User: A methionine on one of the target's helices has several binder side chains gathered around it. What are these proteins?

Reply: The target is a putative 3-oxoacyl-(acyl-carrier-protein) reductase from Actinomycetes, possibly just one domain, and its partner is a 63-residue minibinder. Every structure and effect here is predicted, with no binding measurements behind it.

User: Here are the sequences.

Target: MTTTALVTGAGGGIGRAVVRSFLEAGTSVALVDADDRFLSHTPDLAAEFPHLTVRAYTADITQTSRVGTLAEQVAADFGRLDALALVAGTVQTAAGIADLTPTEWRRVIDVNLTGAYEMTHALVPLLKQDGGGAITAVSSWWGRSGHAYFAAYCAAKAGLIVFTQALAQELAPLIRANTVCPGNIDTAMHRAALESEAAERGVSFEEIKQSEWAKIPLEKAGAPQDIANAILFLSSPAAAYITGASLDVNGGVVFH

Starting binder: SQLEKVVKIFRKLKEQGRLREHIGIIAEHHGDNPDVSDPNVLADMKVAMSPEFYEKWLAKAKQ

A model of the two together, with the target as the first chain:
Amino acid sequence: MTTTALVTGAGGGIGRAVVRSFLEAGTSVALVDADDRFLSHTPDLAAEFPHLTVRAYTADITQTSRVGTLAEQVAADFGRLDALALVAGTVQTAAGIADLTPTEWRRVIDVNLTGAYEMTHALVPLLKQDGGGAITAVSSWWGRSGHAYFAAYCAAKAGLIVFTQALAQELAPLIRANTVCPGNIDTAMHRAALESEAAERGVSFEEIKQSEWAKIPLEKAGAPQDIANAILFLSSPAAAYITGASLDVNGGVVFH
Amino acid sequence: SQLEKVVKIFRKLKEQGRLREHIGIIAEHHGDNPDVSDPNVLADMKVAMSPEFYEKWLAKAKQ
Repeated sequence: MTTTALVTGAGGGIGRAVVRSFLEAGTSVALVDADDRFLSHTPDLAAEFPHLTVRAYTADITQTSRVGTLAEQVAADFGRLDALALVAGTVQTAAGIADLTPTEWRRVIDVNLTGAYEMTHALVPLLKQDGGGAITAVSSWWGRSGHAYFAAYCAAKAGLIVFTQALAQELAPLIRANTVCPGNIDTAMHRAALESEAAERGVSFEEIKQSEWAKIPLEKAGAPQDIANAILFLSSPAAAYITGASLDVNGGVVFH
Repeated sequence: SQLEKVVKIFRKLKEQGRLREHIGIIAEHHGDNPDVSDPNVLADMKVAMSPEFYEKWLAKAKQ
């Protein structure tokens, strides 16, 4: 039987890498994102993997009613669920605590933490249906310690770690549940900032990049694929004895 | 304005040598297609880049 994964935040950088990694491993994928524009690549992706089922679902994972109908649609369309990758997240708008509005606080908590509850609440029955599965949630190295101006983001990401530990205990032995905590990811925004600095200092981009990456023990920034590789491993039979874990994927920048 | 408040915060983070880790966190959630309506994106890049590079970057990001 072909295995099935569901990926939230599927249209984002990490999410796209996770989706492709599951498909390349021979796993059918349900792509979930709040904005259908970020799912427009799904038909091309399905054509690339014609032997797998590849379907997109537009859903705000903070909305209980929509998550309920999503779970029914996935059950009908795929018939099974073996892996749940909770990648969806949002950044907080930077604010000191006195300026952090209750609306922004709730928004950040809801997307980064409550949405994981909604998805697991609705999908655990399907994960159990065929003998169990794996849940992997994306926290952050900012879930390991607090950071000024991002109190709600840090609280949500820390909450996700311990929420997952609770799930690991109660869903054993059928379902394993783990988190990954990414460090800095090499992106176009990061590279653009380095290009500007290189020009200002009169050095090559490669020279400034090497200087920045030397600050990381593995001497490079991570890529979305590095996070996807960890999620695929934790979702696989090779991780059968790993549950309740939080895996730092940060090139050695910080230890927990 | 909200943008002005966020820029002030990111200038403070830059003075503390912490700007690049915040670029990483923000970029993680935006991928390679940053949403320029997010004040974090605009403020971070405005503080991180020279004015010439910022304007070029902004023009490309709006496409």

Each step alters the template, meaning the best binder so far. How does Met45Ile change affinity?

Reply: It probably lowers it sharply. Met45, in the binder's third helix, rests against that target methionine, Met189. The variant cannot be placed reliably, but shorter, branched isoleucine may lack the necessary reach.

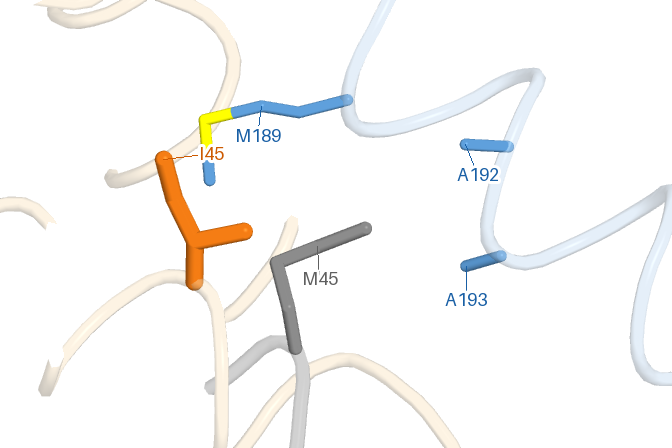
Met45Ile overlaid on the template's pose near target Met189, Ala192 and Ala193, with the old side chain gray, the new one orange and target residues blue. Only one of the repeated predictions is pictured each time, with dashes for its possible hydrogen bonds; a bond that most other predictions lack is treated as absent in the text.

User: Characterise the effect of Met49Gln.

Reply: Unfavourable: predicted binding suffers. This binder loop residue lies against target Ala192 and Ser196. The variant's position is uncertain, though a polar amide plausibly suits the spot less than a hydrophobic side chain.

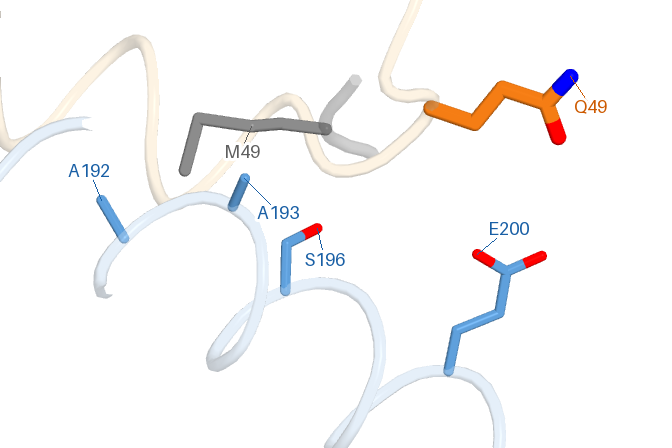
Met49Gln overlaid on the template's pose near target Ala192, Ala193, Ser196 and Glu200.

User: How does Phe53Gln look?

Reply: Poor; modelled binding deteriorates. Phe53, in the binder's fourth helix, covers target Glu195, Ser196 and Ala199. No dependable arrangement emerges for glutamine, which may miss the ring's broad nonpolar face.

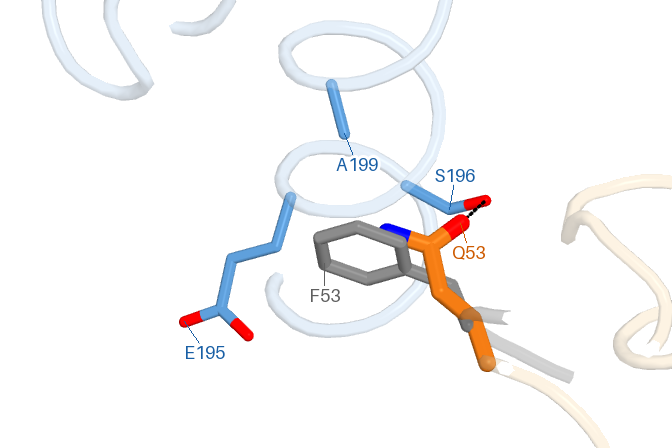
Phe53Gln beside target Glu195, Ser196 and Ala199.

User: What does Phe53Leu do to affinity?

Reply: It probably lowers it, again leaving the placement unresolved. Leucine is hydrophobic too, so the ring's size or flatness seems to matter against this target helix.

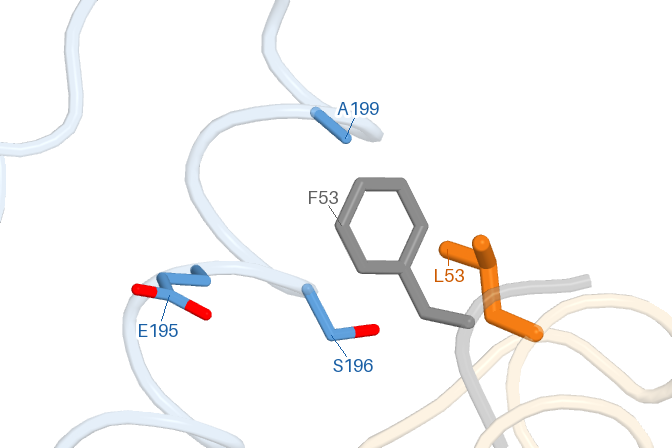
Phe53Leu beside target Glu195, Ser196 and Ala199.

User: Characterise Arg20Gly together with Glu28Met.

Reply: Very unfavourable: predicted binding suffers badly. In the binder's second helix, Arg20 forms salt bridges with target Glu197 and Glu212, while Glu28 touches target Ile14. Glycine removes a positive charge and may loosen the helix, but the variant has no trustworthy model and neither substitution can be singled out.

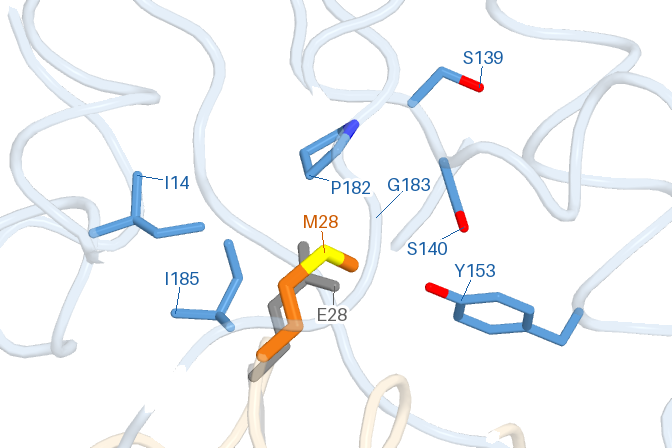
Glu28Met among target residues including Ile14, Tyr153 and Pro182.

User: How does Ile25Ala look?

Reply: Poor; computed binding deteriorates. Ile25, also in the second helix, nestles against target Trp142 and Tyr153. Alanine touches Trp141 and Trp142 but loses Tyr153. Binder Ile26 gains contacts nearby, apparently too little to compensate for the missing bulk.

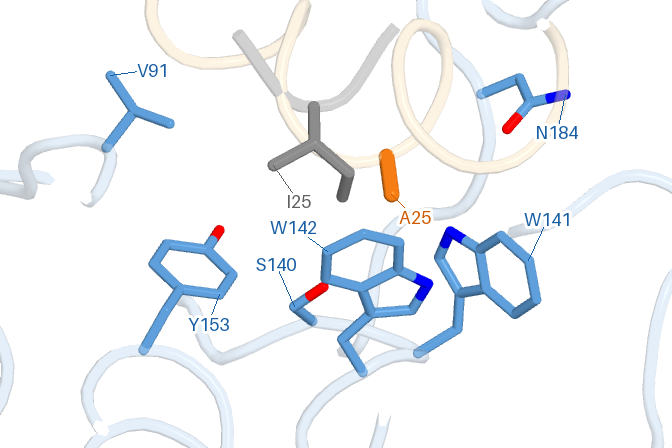
Ile25Ala among target residues including Trp141, Trp142 and Tyr153.

User: How does Val41Tyr change affinity?

Reply: It probably lowers it greatly. Val41, in the binder's third helix, meets target Met189. Tyrosine may be too bulky there, though the modelled complex is too uncertain to confirm crowding.

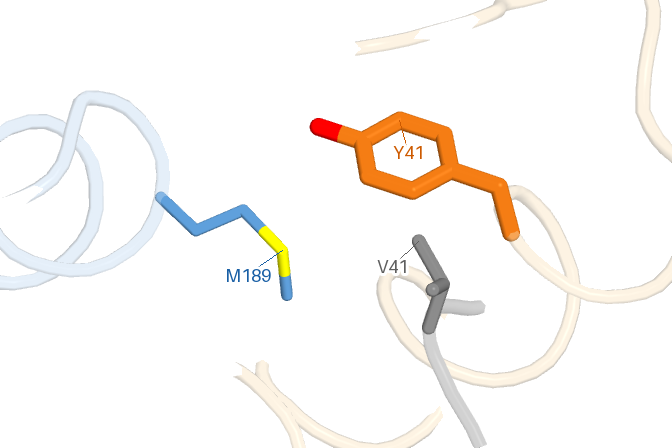
Val41Tyr overlaid on the template's pose near target Met189.

User: Characterise Pro34Thr.

Reply: Unfavourable: binding is expected to suffer. Pro34 touches target Met189 from a binder loop. Threonine is more polar and may relax the loop, but where this variant sits is unclear.

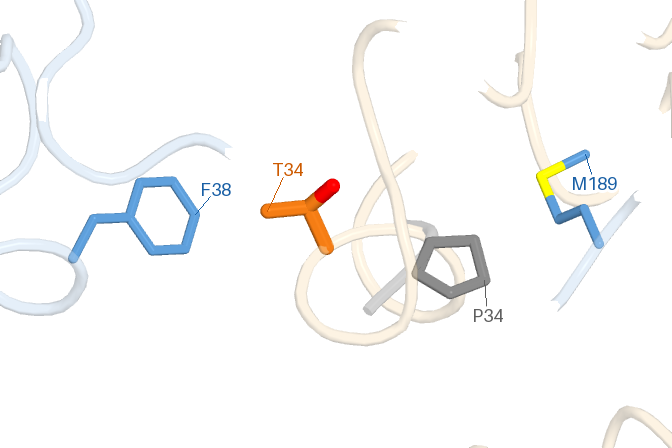
Pro34Thr overlaid on the template's pose near target Phe38 and Met189.

User: How does Ala27Pro look?

Reply: Very poor; predicted binding deteriorates steeply. Binder Ala27 sits against target Thr187 and Met189. Proline lacks a backbone hydrogen-bond donor and could distort the second helix, although no credible structure is available to check.

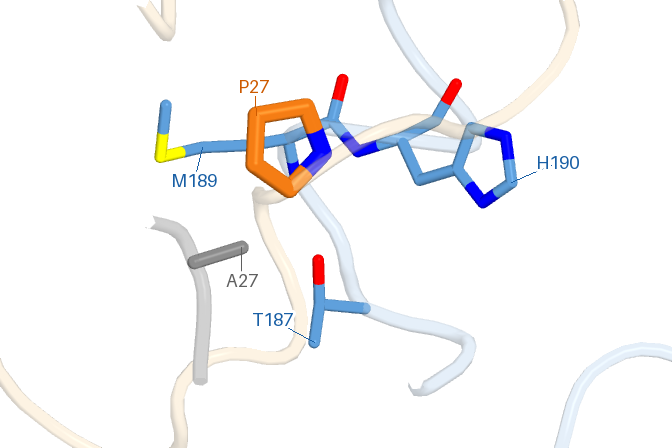
Ala27Pro overlaid on the template's pose near target Thr187, Met189 and His190.

User: How do Glu21Tyr and Met49Arg together change affinity?

Reply: They probably lower it substantially. Binder Glu21 lies along target Trp141 and Trp142, and binder Met49 along Ala192 and Ser196. Added bulk at the first or charge at the second could be responsible; the new contacts cannot be established.

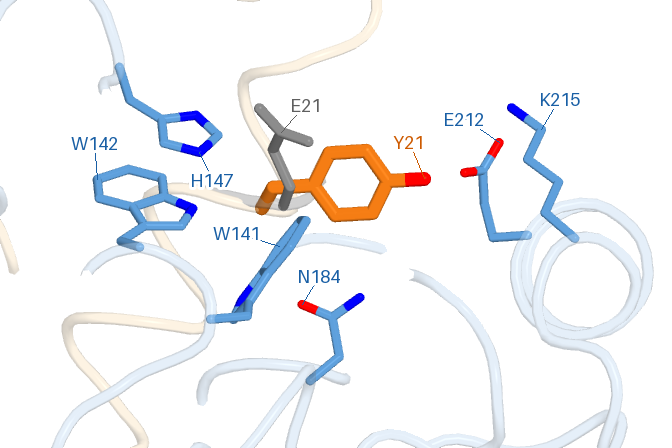
Glu21Tyr among target residues including Trp141, Trp142 and His147.

User: Characterise Gly24Phe.

Reply: Favourable: predicted binding improves. Gly24, in the binder's second helix, only grazes target Asn184, whereas phenylalanine settles against Asn184, Ile185 and His190. Filling that space, and perhaps steadying the helix, seems to outweigh binder Phe10 losing target Phe150. This becomes the template.

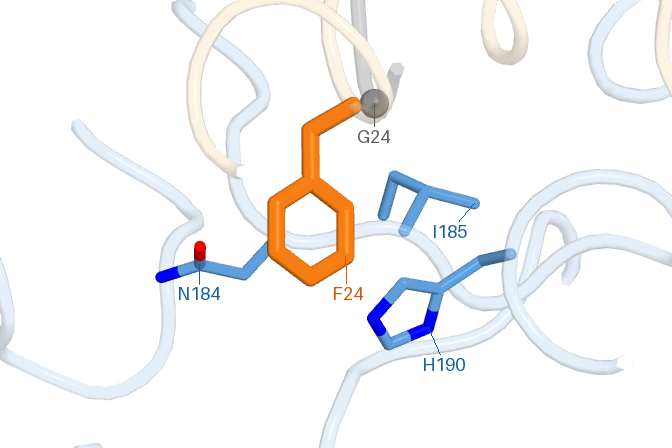
Gly24Phe beside target Asn184, Ile185 and His190.

User: How does Ala27Gly look?

Reply: Promising: modelled binding improves. Glycine keeps only faint contact with target Thr187 and Met189, but binder Ile23 and Ile26 now reach Met189. Removing the methyl may let the helix settle more snugly, even though binder Glu21 loses a hydrogen bond to target His147. The substitution joins Phe24 in the template.

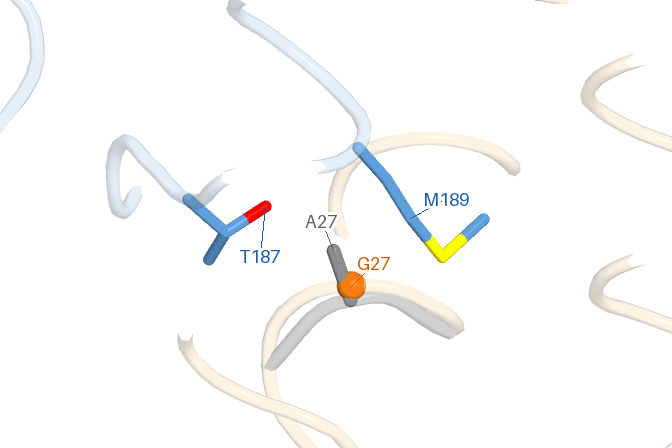
Ala27Gly beside target Thr187 and Met189.

User: How do Arg20Phe and Met49Leu together change affinity?

Reply: They probably lower it sharply. Phenylalanine touches target His190, Ala193, Leu194, Glu197 and Glu212, but cannot keep arginine's salt bridge to Glu212. Leucine trades target Ser196 for Ala193. Elsewhere, binder Asp32 loses its salt bridge to target Arg191, while binder lysines gain others. This step alone cannot apportion the loss.

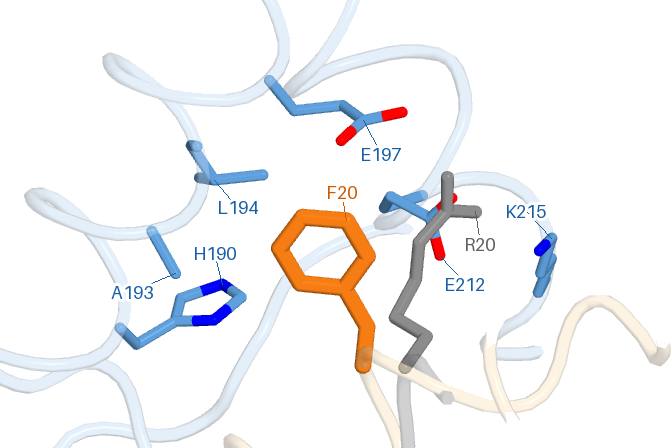
Arg20Phe among target residues including His190, Glu197 and Glu212.

User: Characterise Met49Leu by itself.

Reply: Neutral: predicted binding is essentially unaltered, so the template stays. Leucine preserves methionine's contacts with target Ala192 and Ser196 and adds Ala193. That points to Arg20Phe as the previous step's problem, plausibly because it leaves target glutamates without arginine's charge.

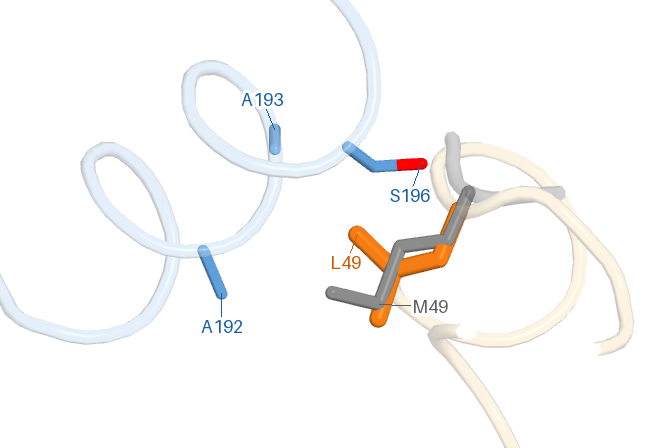
Met49Leu beside target Ala192, Ala193 and Ser196.

User: How does Asn40Val look?

Reply: Very poor; computed binding deteriorates heavily. Asn40, in the binder's third helix, hydrogen-bonds to the backbone of target Gln92 and Ala94. Valine still touches target Thr93 but cannot make those bonds, which likely explains the drop.

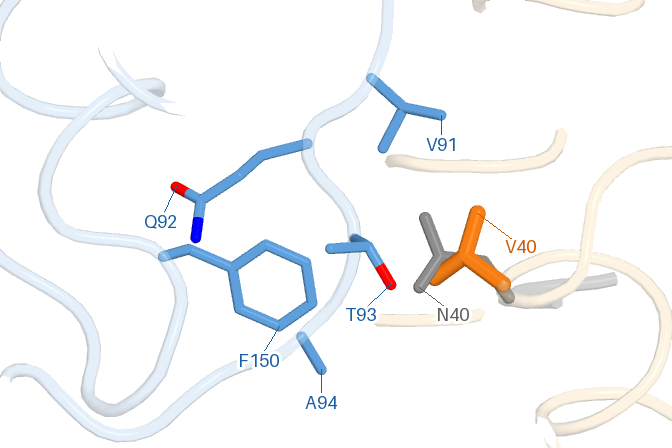
Asn40Val beside target Gln92, Thr93 and Ala94.

User: How do Asp44Ile and Met49Leu together change affinity?

Reply: They probably raise it, and both enter the template. Asp44, in the binder's third helix, lies against target Met189, which isoleucine merely brushes. Leu49 meets target Ala193 and Ser196, and binder Phe10 regains target Phe150. Since Met49Leu alone is neutral, Asp44Ile is the likelier contributor. The contacts do not clearly explain the gain, though removing a charge beside methionine may help.

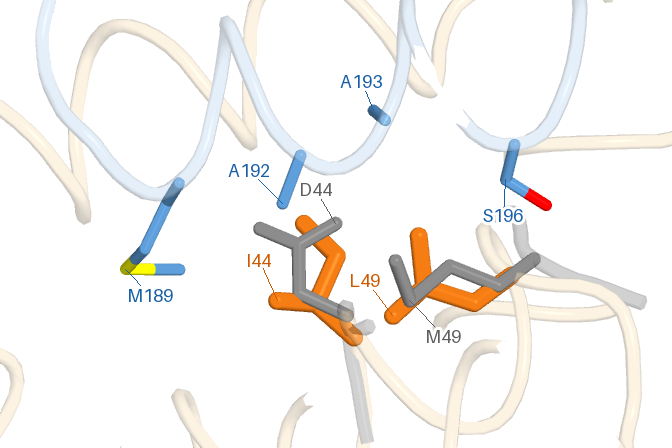
Asp44Ile and Met49Leu beside target Met189, Ala192, Ala193 and Ser196.

User: Which design comes out best?

Reply: The one carrying Gly24Phe, Ala27Gly, Asp44Ile and Met49Leu. It is predicted to bind far better than the start, with a confidently modelled interface.

Final binder: SQLEKVVKIFRKLKEQGRLREHIFIIGEHHGDNPDVSDPNVLAIMKVALSPEFYEKWLAKAKQ

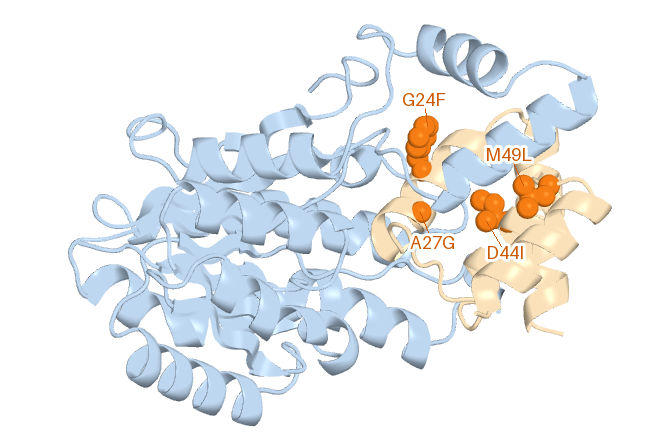
The final complex, with the target pale blue, the binder pale orange and side chains that differ from the start as orange spheres.

User: What does this target want from a binder?

Reply: The predictions favour a close, nonpolar surround for target Met189, supplied by binder Ile23, Ile26, Pro34, Val41 and Met45, with glycine at 27 and isoleucine rather than aspartate at 44.

They also favour binder Phe24 against target Ile185 and His190, and Ile25 against the target's tryptophans and Tyr153. Along the target helix bearing Ser196, the binder does best with methionine or leucine at 49 and phenylalanine at 53. Its polar anchors appear to be Arg20, pairing with target Glu197 and Glu212, and Asn40, bonding to the target backbone.

On the binder, the predictions argue against proline at 27, threonine at 34, tyrosine at 41, isoleucine at 45, glutamine at 49, smaller side chains at 25 or 53, and replacing either polar anchor with a hydrophobic residue.